Substitutions in a minibinder against a bacterial clan AA aspartic protease

The target is a clan AA aspartic protease from candidate-phyla bacteria, possibly one domain of the protein.

Target sequence: MKRHTSHFDPSSGVILVEADIHGRIIAKSRLVFDTGATFCMLPWKLIDQVGIEIDQKDTIQTTTASGIETSPIVTIPRMSVLGYTVENVSCIVRDLPAMSGVDGLLGISFLKYFRVTLDFYKGHLVLAQRTTSSLDTYSFKLK

Starting binder: SSFREALLRRGSDVMERARSRPGGQAANFLYDSYVEAEKEGDDEEMVQIVLQAFRRYPEILEEFLRS

Here is the predicted structure of the unmutated complex.
Amino acid sequence: MKRHTSHFDPSSGVILVEADIHGRIIAKSRLVFDTGATFCMLPWKLIDQVGIEIDQKDTIQTTTASGIETSPIVTIPRMSVLGYTVENVSCIVRDLPAMSGVDGLLGISFLKYFRVTLDFYKGHLVLAQRTTSSLDTYSFKLK
Amino acid sequence: SSFREALLRRGSDVMERARSRPGGQAANFLYDSYVEAEKEGDDEEMVQIVLQAFRRYPEILEEFLRS
Repeated sequence: MKRHTSHFDPSSGVILVEADIHGRIIAKSRLVFDTGATFCMLPWKLIDQVGIEIDQKDTIQTTTASGIETSPIVTIPRMSVLGYTVENVSCIVRDLPAMSGVDGLLGISFLKYFRVTLDFYKGHLVLAQRTTSSLDTYSFKLK
Repeated sequence: SSFREALLRRGSDVMERARSRPGGQAANFLYDSYVEAEKEGDDEEMVQIVLQAFRRYPEILEEFLRS
């Protein structure tokens, strides 16, 4: 398997990836790939485990089926997925409803830095970063 | 009255019970959030926080329903 590629079962209904969450220690988590999530979402136990402290004043309200829920937002110093590391990732601290094998969500606050490719025939999720050459080409066109 | 009104009437007792649970930062966050909602008279937020406490500590919901 290529380093920046995760394989998933196209018939499973979810796309899971493993993430390394860095705080005082590194912990692994199983996250659902979710382009519908503005922020990544991590469970309370993991946040405590890696030693990241919440600030009571840094919160977000989201609408749920039962009403409005308030959750802390934290900045994760480093998060690594499929061989890429992103610094200072904004994450909501919340436990997901009881769903087996899932710790949280990998959302736009991480994904926005990548070209993301999904191939449901092959069951591949691929992350890639834009190269400096692409930026140089864009600048010449603007002139 | 209703389940919602019972949550509002007994919410402080539920949150005190939840605060005594092991749970790291989650328990402190829920308690402090409830106290703030109570100060502001925000009944809907108070109800939502009590429901969050029940989801995190199912034994407290069971106690609540038995009494």

All structures and binding effects described here come from computational prediction, not laboratory measurement.

1. The first candidate makes R55L in binder helix 3, where the arginine forms a salt bridge with target E69. Following R55L, the complex is predicted to be far less stable than with the starting design. No reliable pose emerges, plausibly because leucine cannot pair with the carboxylate.

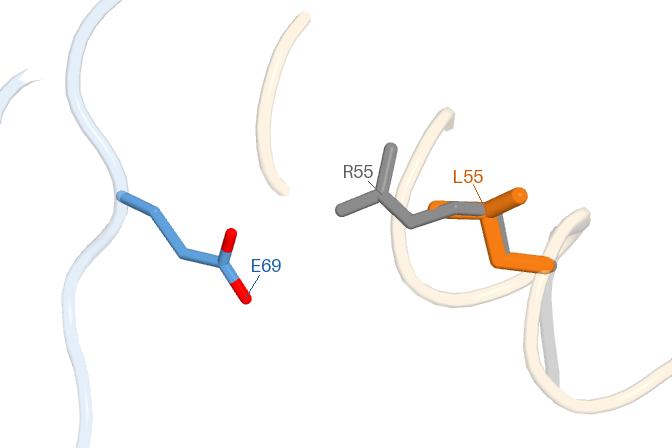
R55L overlaid on the earlier pose near target E69, with the old side chain gray, the new one orange and target residues blue. Dashes in these pictures mark polar contacts in a single prediction; some don't hold up in repeat predictions, and the text doesn't count them.

2. R56A shortens the neighboring arginine, which rests against target W44 and pairs with target D95. Carrying R56A, the binder is expected to bind far worse than the starting design. Its placement becomes uncertain; alanine probably lacks both the reach and the charge needed here.

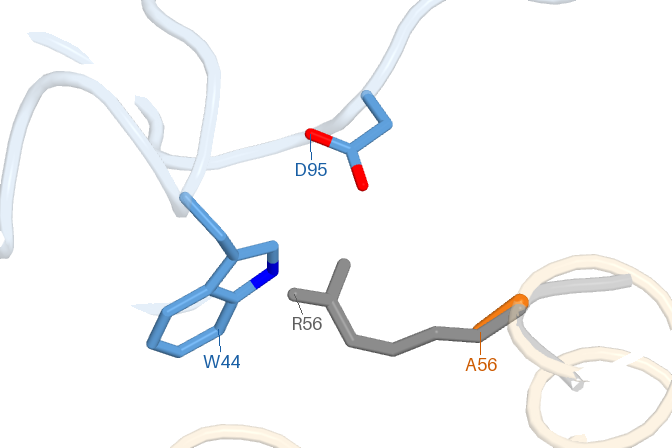
R56A overlaid on the earlier pose, with target W44 and D95.

3. This candidate combines Q25L and Q52F. Binder Q25, in helix 2, touches target W44, E53 and I54 and hydrogen-bonds to target D48 and the I52 and I54 backbone; binder Q52 lies against target E69. The pair leaves a far weaker predicted binder, with no dependable pose. Both substitutions put hydrophobic groups beside acidic residues, but neither can be singled out.

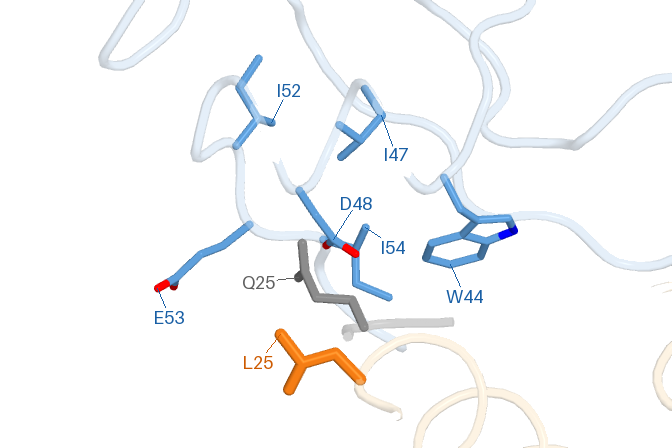
Q25L overlaid on the earlier pose, with target W44, D48, I52, E53 and I54.

4. E45R reverses the charge of a helix 3 residue that hydrogen-bonds to target T70. In the E45R variant, the modelled hold on the target is stronger, and this becomes the current lead. R45 only grazes target Q61, but binder Q48 now meets target I68 and binder Q52 bonds to the target's T70 backbone, while binder Q25 leaves target E53. The gain may come from helix 3 seating better.

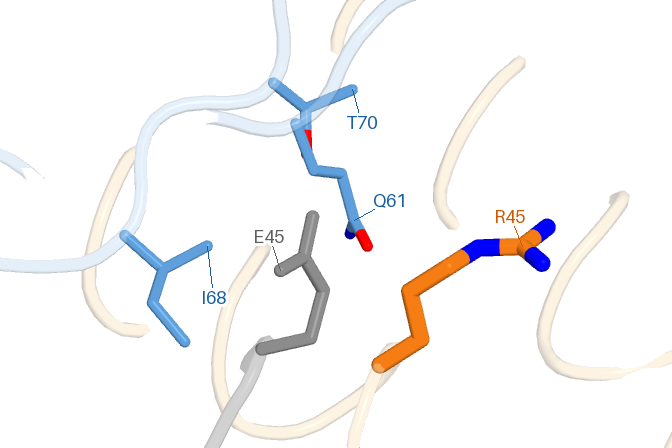
E45R with target Q61, I68 and T70.

5. F29W and R55Q come together. Binder F29, in helix 2, nestles among target W44, I54, Q56, T59, T70, S71 and P72; binder R55 now engages target S66 through E69. Following both substitutions, the computed complex is less stable. W29 loses target I54, Q56 and T59, and Q55 finds no lasting partner, although binder Q25 gains packing against target D48. Either substitution could be responsible.

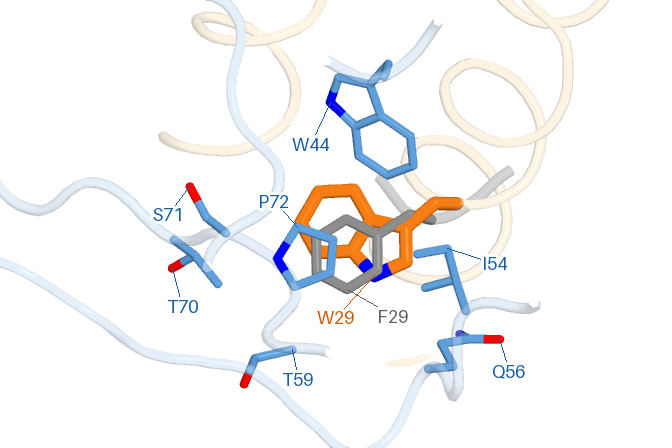
F29W with target W44, I54, Q56, T59 and T70 through P72.

6. R55L is applied to the current lead, whose arginine pairs with target E69, touches S66 and G67, and hydrogen-bonds to the S66 and I68 backbone. Carrying it, the binder is predicted to bind far worse. L55 merely brushes target D95, and the contacts gained with E45R disappear. Without the arginine's polar anchoring, helix 3 seems to shift.

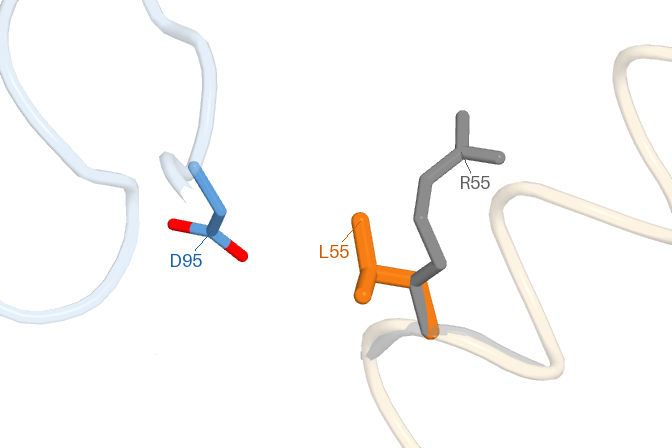
R55L with target D95, the previous binder overlaid on the new pose.

7. F29I puts a branched aliphatic side chain in place of the ring lying among target W44, I54 and T70 through P72. F29I leaves a far weaker binder in the prediction, without a trustworthy pose. Hydrophobicity alone appears insufficient; the site probably suits a flat ring.

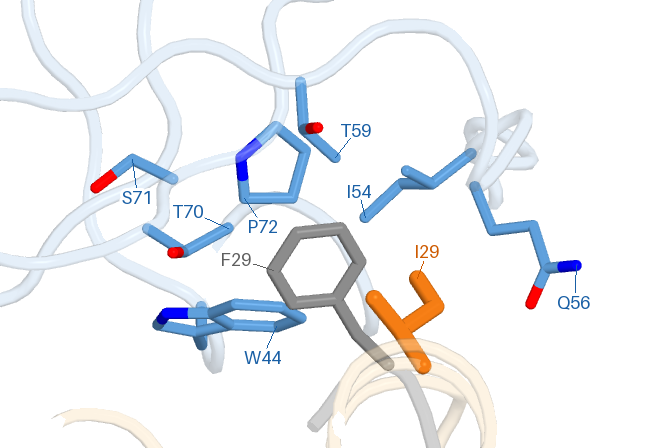
F29I with target W44, I54, Q56, T59 and T70 through P72.

8. D32K reverses a charge in helix 2, where the aspartate touches target Q56. In this variant, the predicted hold is stronger, so D32K joins E45R in the current lead. K32 touches the same glutamine, so the contacts do not explain the gain. Removing negative charge near a partly acidic surface may help.

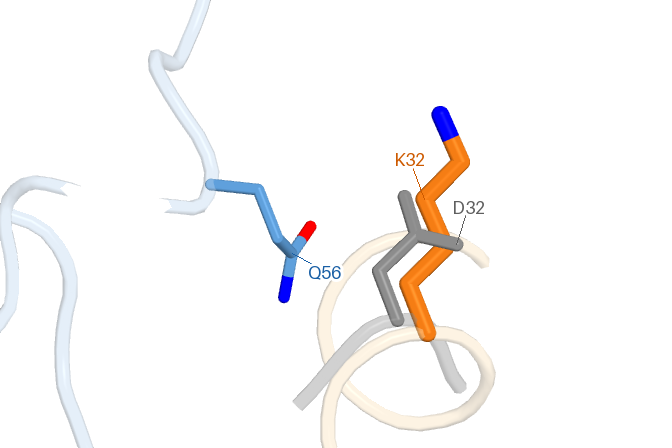
D32K with target Q56.

9. R56A is tested on the updated lead, where the arginine's contact is its salt bridge to target D95. Following R56A, the modelled complex is far less stable and has no well-defined arrangement. The charge pair seems important even without packing against target W44.

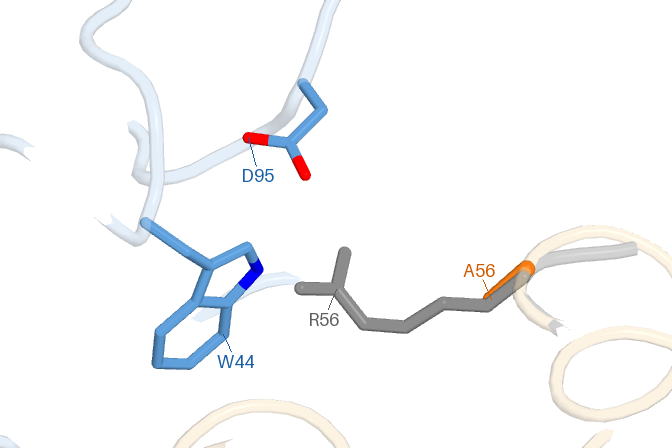
R56A overlaid on the earlier pose, with target W44 and D95.

10. Q25S shortens the glutamine that touches target W44 and I54 and hydrogen-bonds to target D48 and the I52 and I54 backbone. Carrying Q25S, the binder is expected to bind about as well as the current lead, which is retained. Serine keeps only the W44 and D48 contacts, suggesting that the longer reach is dispensable.

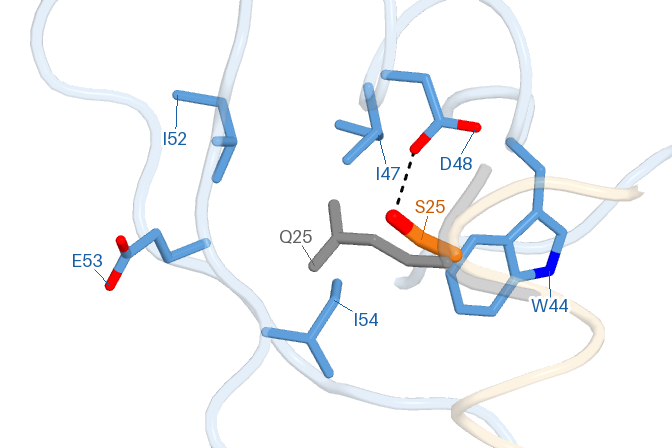
Q25S with target W44, D48, I52, E53 and I54.

11. A26R enlarges a helix 2 alanine that sits against target W44. It leaves a roughly equal predicted binder and is not adopted. R26 keeps that contact and pairs with target D95, but binder R56 loses its own bridge to D95 and binder Q25 leaves W44. One salt bridge apparently just replaces another.

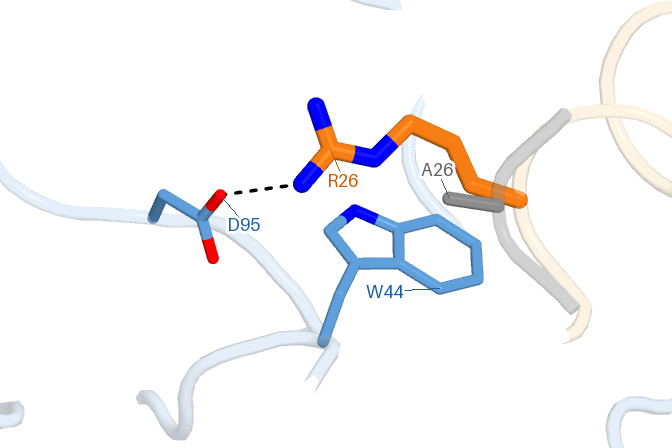
A26R with target W44 and D95.

12. E36L replaces a binder glutamate in helix 2 that only skims target Q56. In the E36L variant, the computed hold is far weaker, and no reliable pose is found. So slight a contact does not account for the loss.

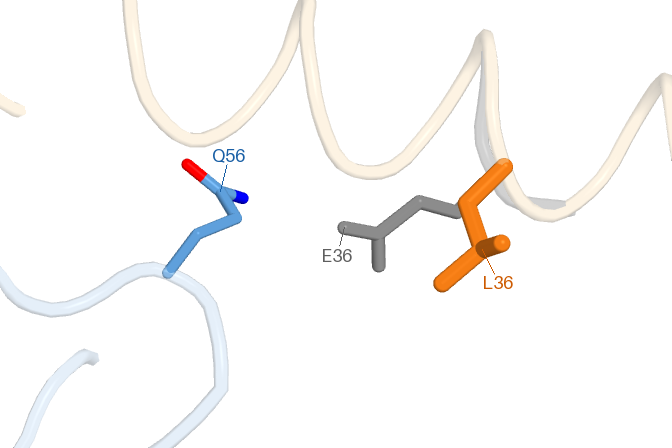
E36L overlaid on the earlier pose, with target Q56.

13. F29M offers a flexible chain in place of the ring that contacts target W44, Q56, T59 and T70 through P72. Following F29M, the complex is predicted to be far less stable, its geometry uncertain. As with isoleucine, the likely shortfall is phenylalanine's broad, rigid face.

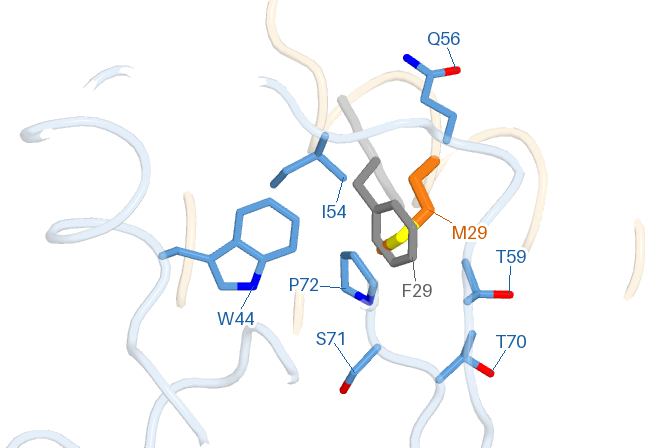
F29M with target W44, I54, Q56, T59 and T70 through P72.

14. This candidate pairs Q25S with S33V in helix 2. Binder Q25 contacts target W44, D48, I52 and I54, and binder S33 hydrogen-bonds to target Q56. Carrying both, the binder is predicted to bind better and becomes the current lead. S25 keeps W44 and D48, V33 rests against target Q56, and binder F29 loses its backbone hydrogen bond to that glutamine. Since Q25S alone was neutral, the gain probably comes from valine's packing, alone or together with S25.

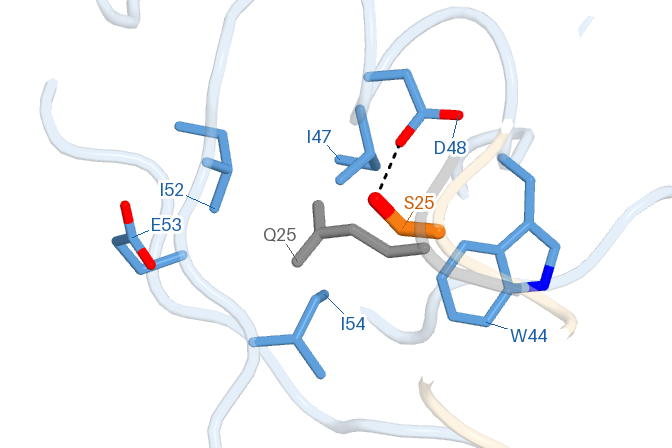
Q25S with target W44, D48, I52, E53 and I54.

15. R56A returns on this lead, where the arginine touches target W44 and pairs with target D95. It leaves a far weaker modelled binder with no settled pose. The helix 2 substitutions apparently cannot compensate for losing this anchor.

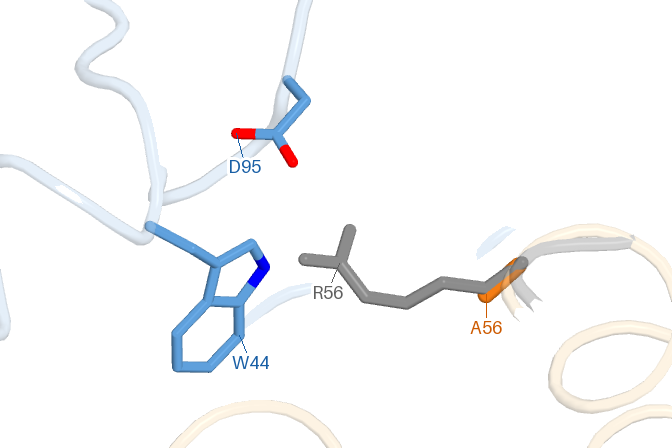
R56A overlaid on the earlier pose, with target W44 and D95.

16. K32N and R55K are combined. Binder K32 touches target Q56, while binder R55 pairs with target E69 and bonds to the S66 and I68 backbone. In this variant, the expected hold is weaker. N32 still touches target Q56, and K55 keeps the salt bridge and bonds to target S66, but the backbone bonds go, as does binder Q52's bond to E69. Lysine may be an incomplete substitute, though K32N could also contribute.

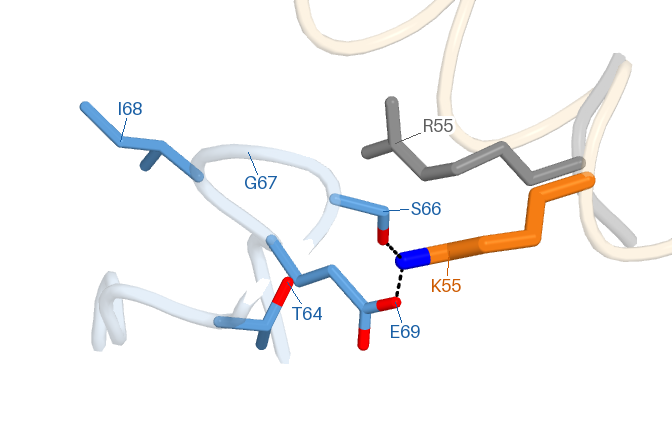
R55K with target T64 and S66 through E69.

17. L30Y changes a helix 2 leucine that has no persistent target contact. Following L30Y, the computed complex is far less stable. Y30 just reaches target W44, while binder F29 loses target I54, binder Q48 loses I68, and binder Q52 loses its bond to E69. The bulkier ring may disturb how both helices sit.

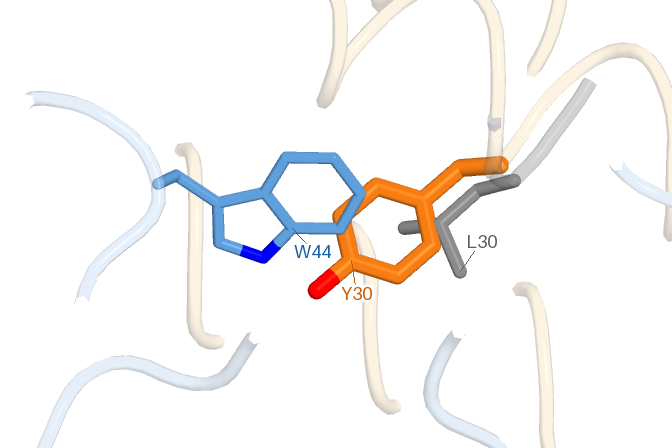
L30Y with target W44.

18. R55L is tried on this lead, removing the arginine that holds target E69 and the S66 and I68 backbone. Carrying R55L, the binder is predicted to bind worse. Leucine touches only target S66, and binder Q52's hydrogen bond to E69 is lost. Nonpolar contact seems a poor exchange for this polar network.

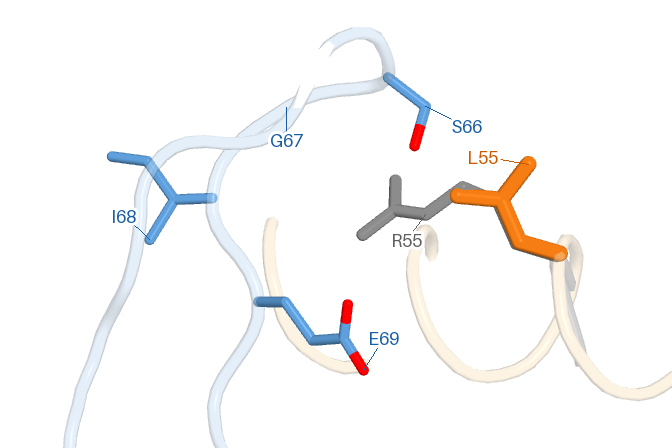
R55L with target S66 through E69.

19. R21E reverses the charge of a binder loop residue with no stable target contact. It leaves a far weaker predicted binder that cannot be placed reliably. Direct contacts offer no explanation; long-range electrostatics or loop shape may be involved.

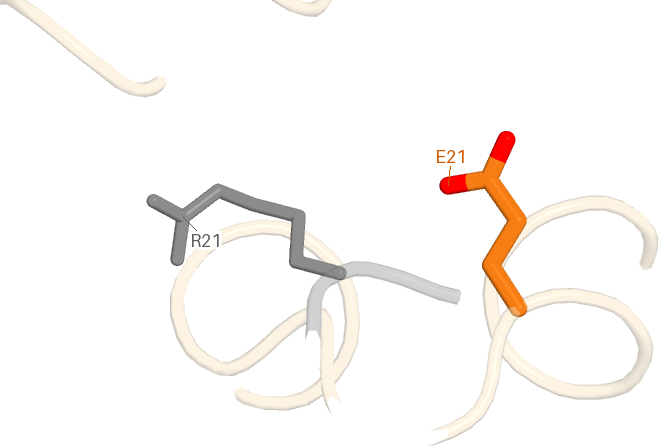
R21E overlaid on the earlier pose, with no target residue close enough to be drawn.

The best design is candidate 14, carrying Q25S, D32K, S33V and E45R. It is predicted to bind far better than the starting design, with a confidently modelled interface.

Final binder: SSFREALLRRGSDVMERARSRPGGSAANFLYKVYVEAEKEGDDERMVQIVLQAFRRYPEILEEFLRS

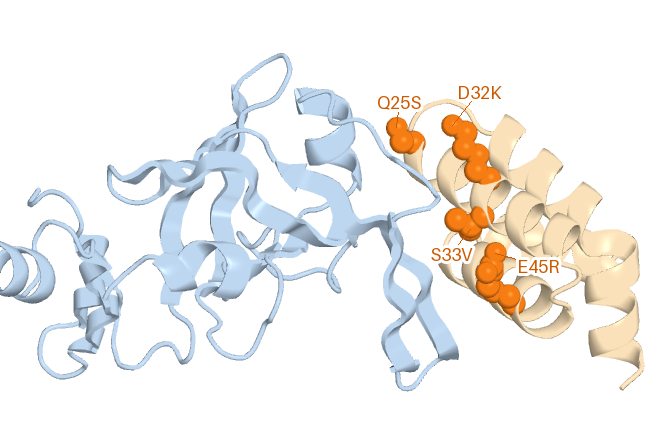
The final complex, with the target pale blue, the binder pale orange and side chains that differ from the start as orange spheres.

Against this target, the predictions favor phenylalanine at binder position 29, set among target W44, I54 and T70 through P72, and arginines at 55 and 56. Binder R55 pairs with target E69 and holds the nearby backbone, while binder R56 pairs with target D95 beside W44. Around these anchors, they favor serine or glutamine at 25 for target D48, and lysine at 32 and valine at 33 against target Q56. Alanine at 26 suffices against target W44, and the glutamines at 48 and 52 support the interface along target I68 through T70. Arginine is preferred to glutamate at 45, despite little direct contact.

The predictions argue against aliphatic replacements for binder F29, leucine at 55 and alanine at 56. They also disfavor R21E, L30Y and E36L, so having little contact with the target does not make a binder position safe to change.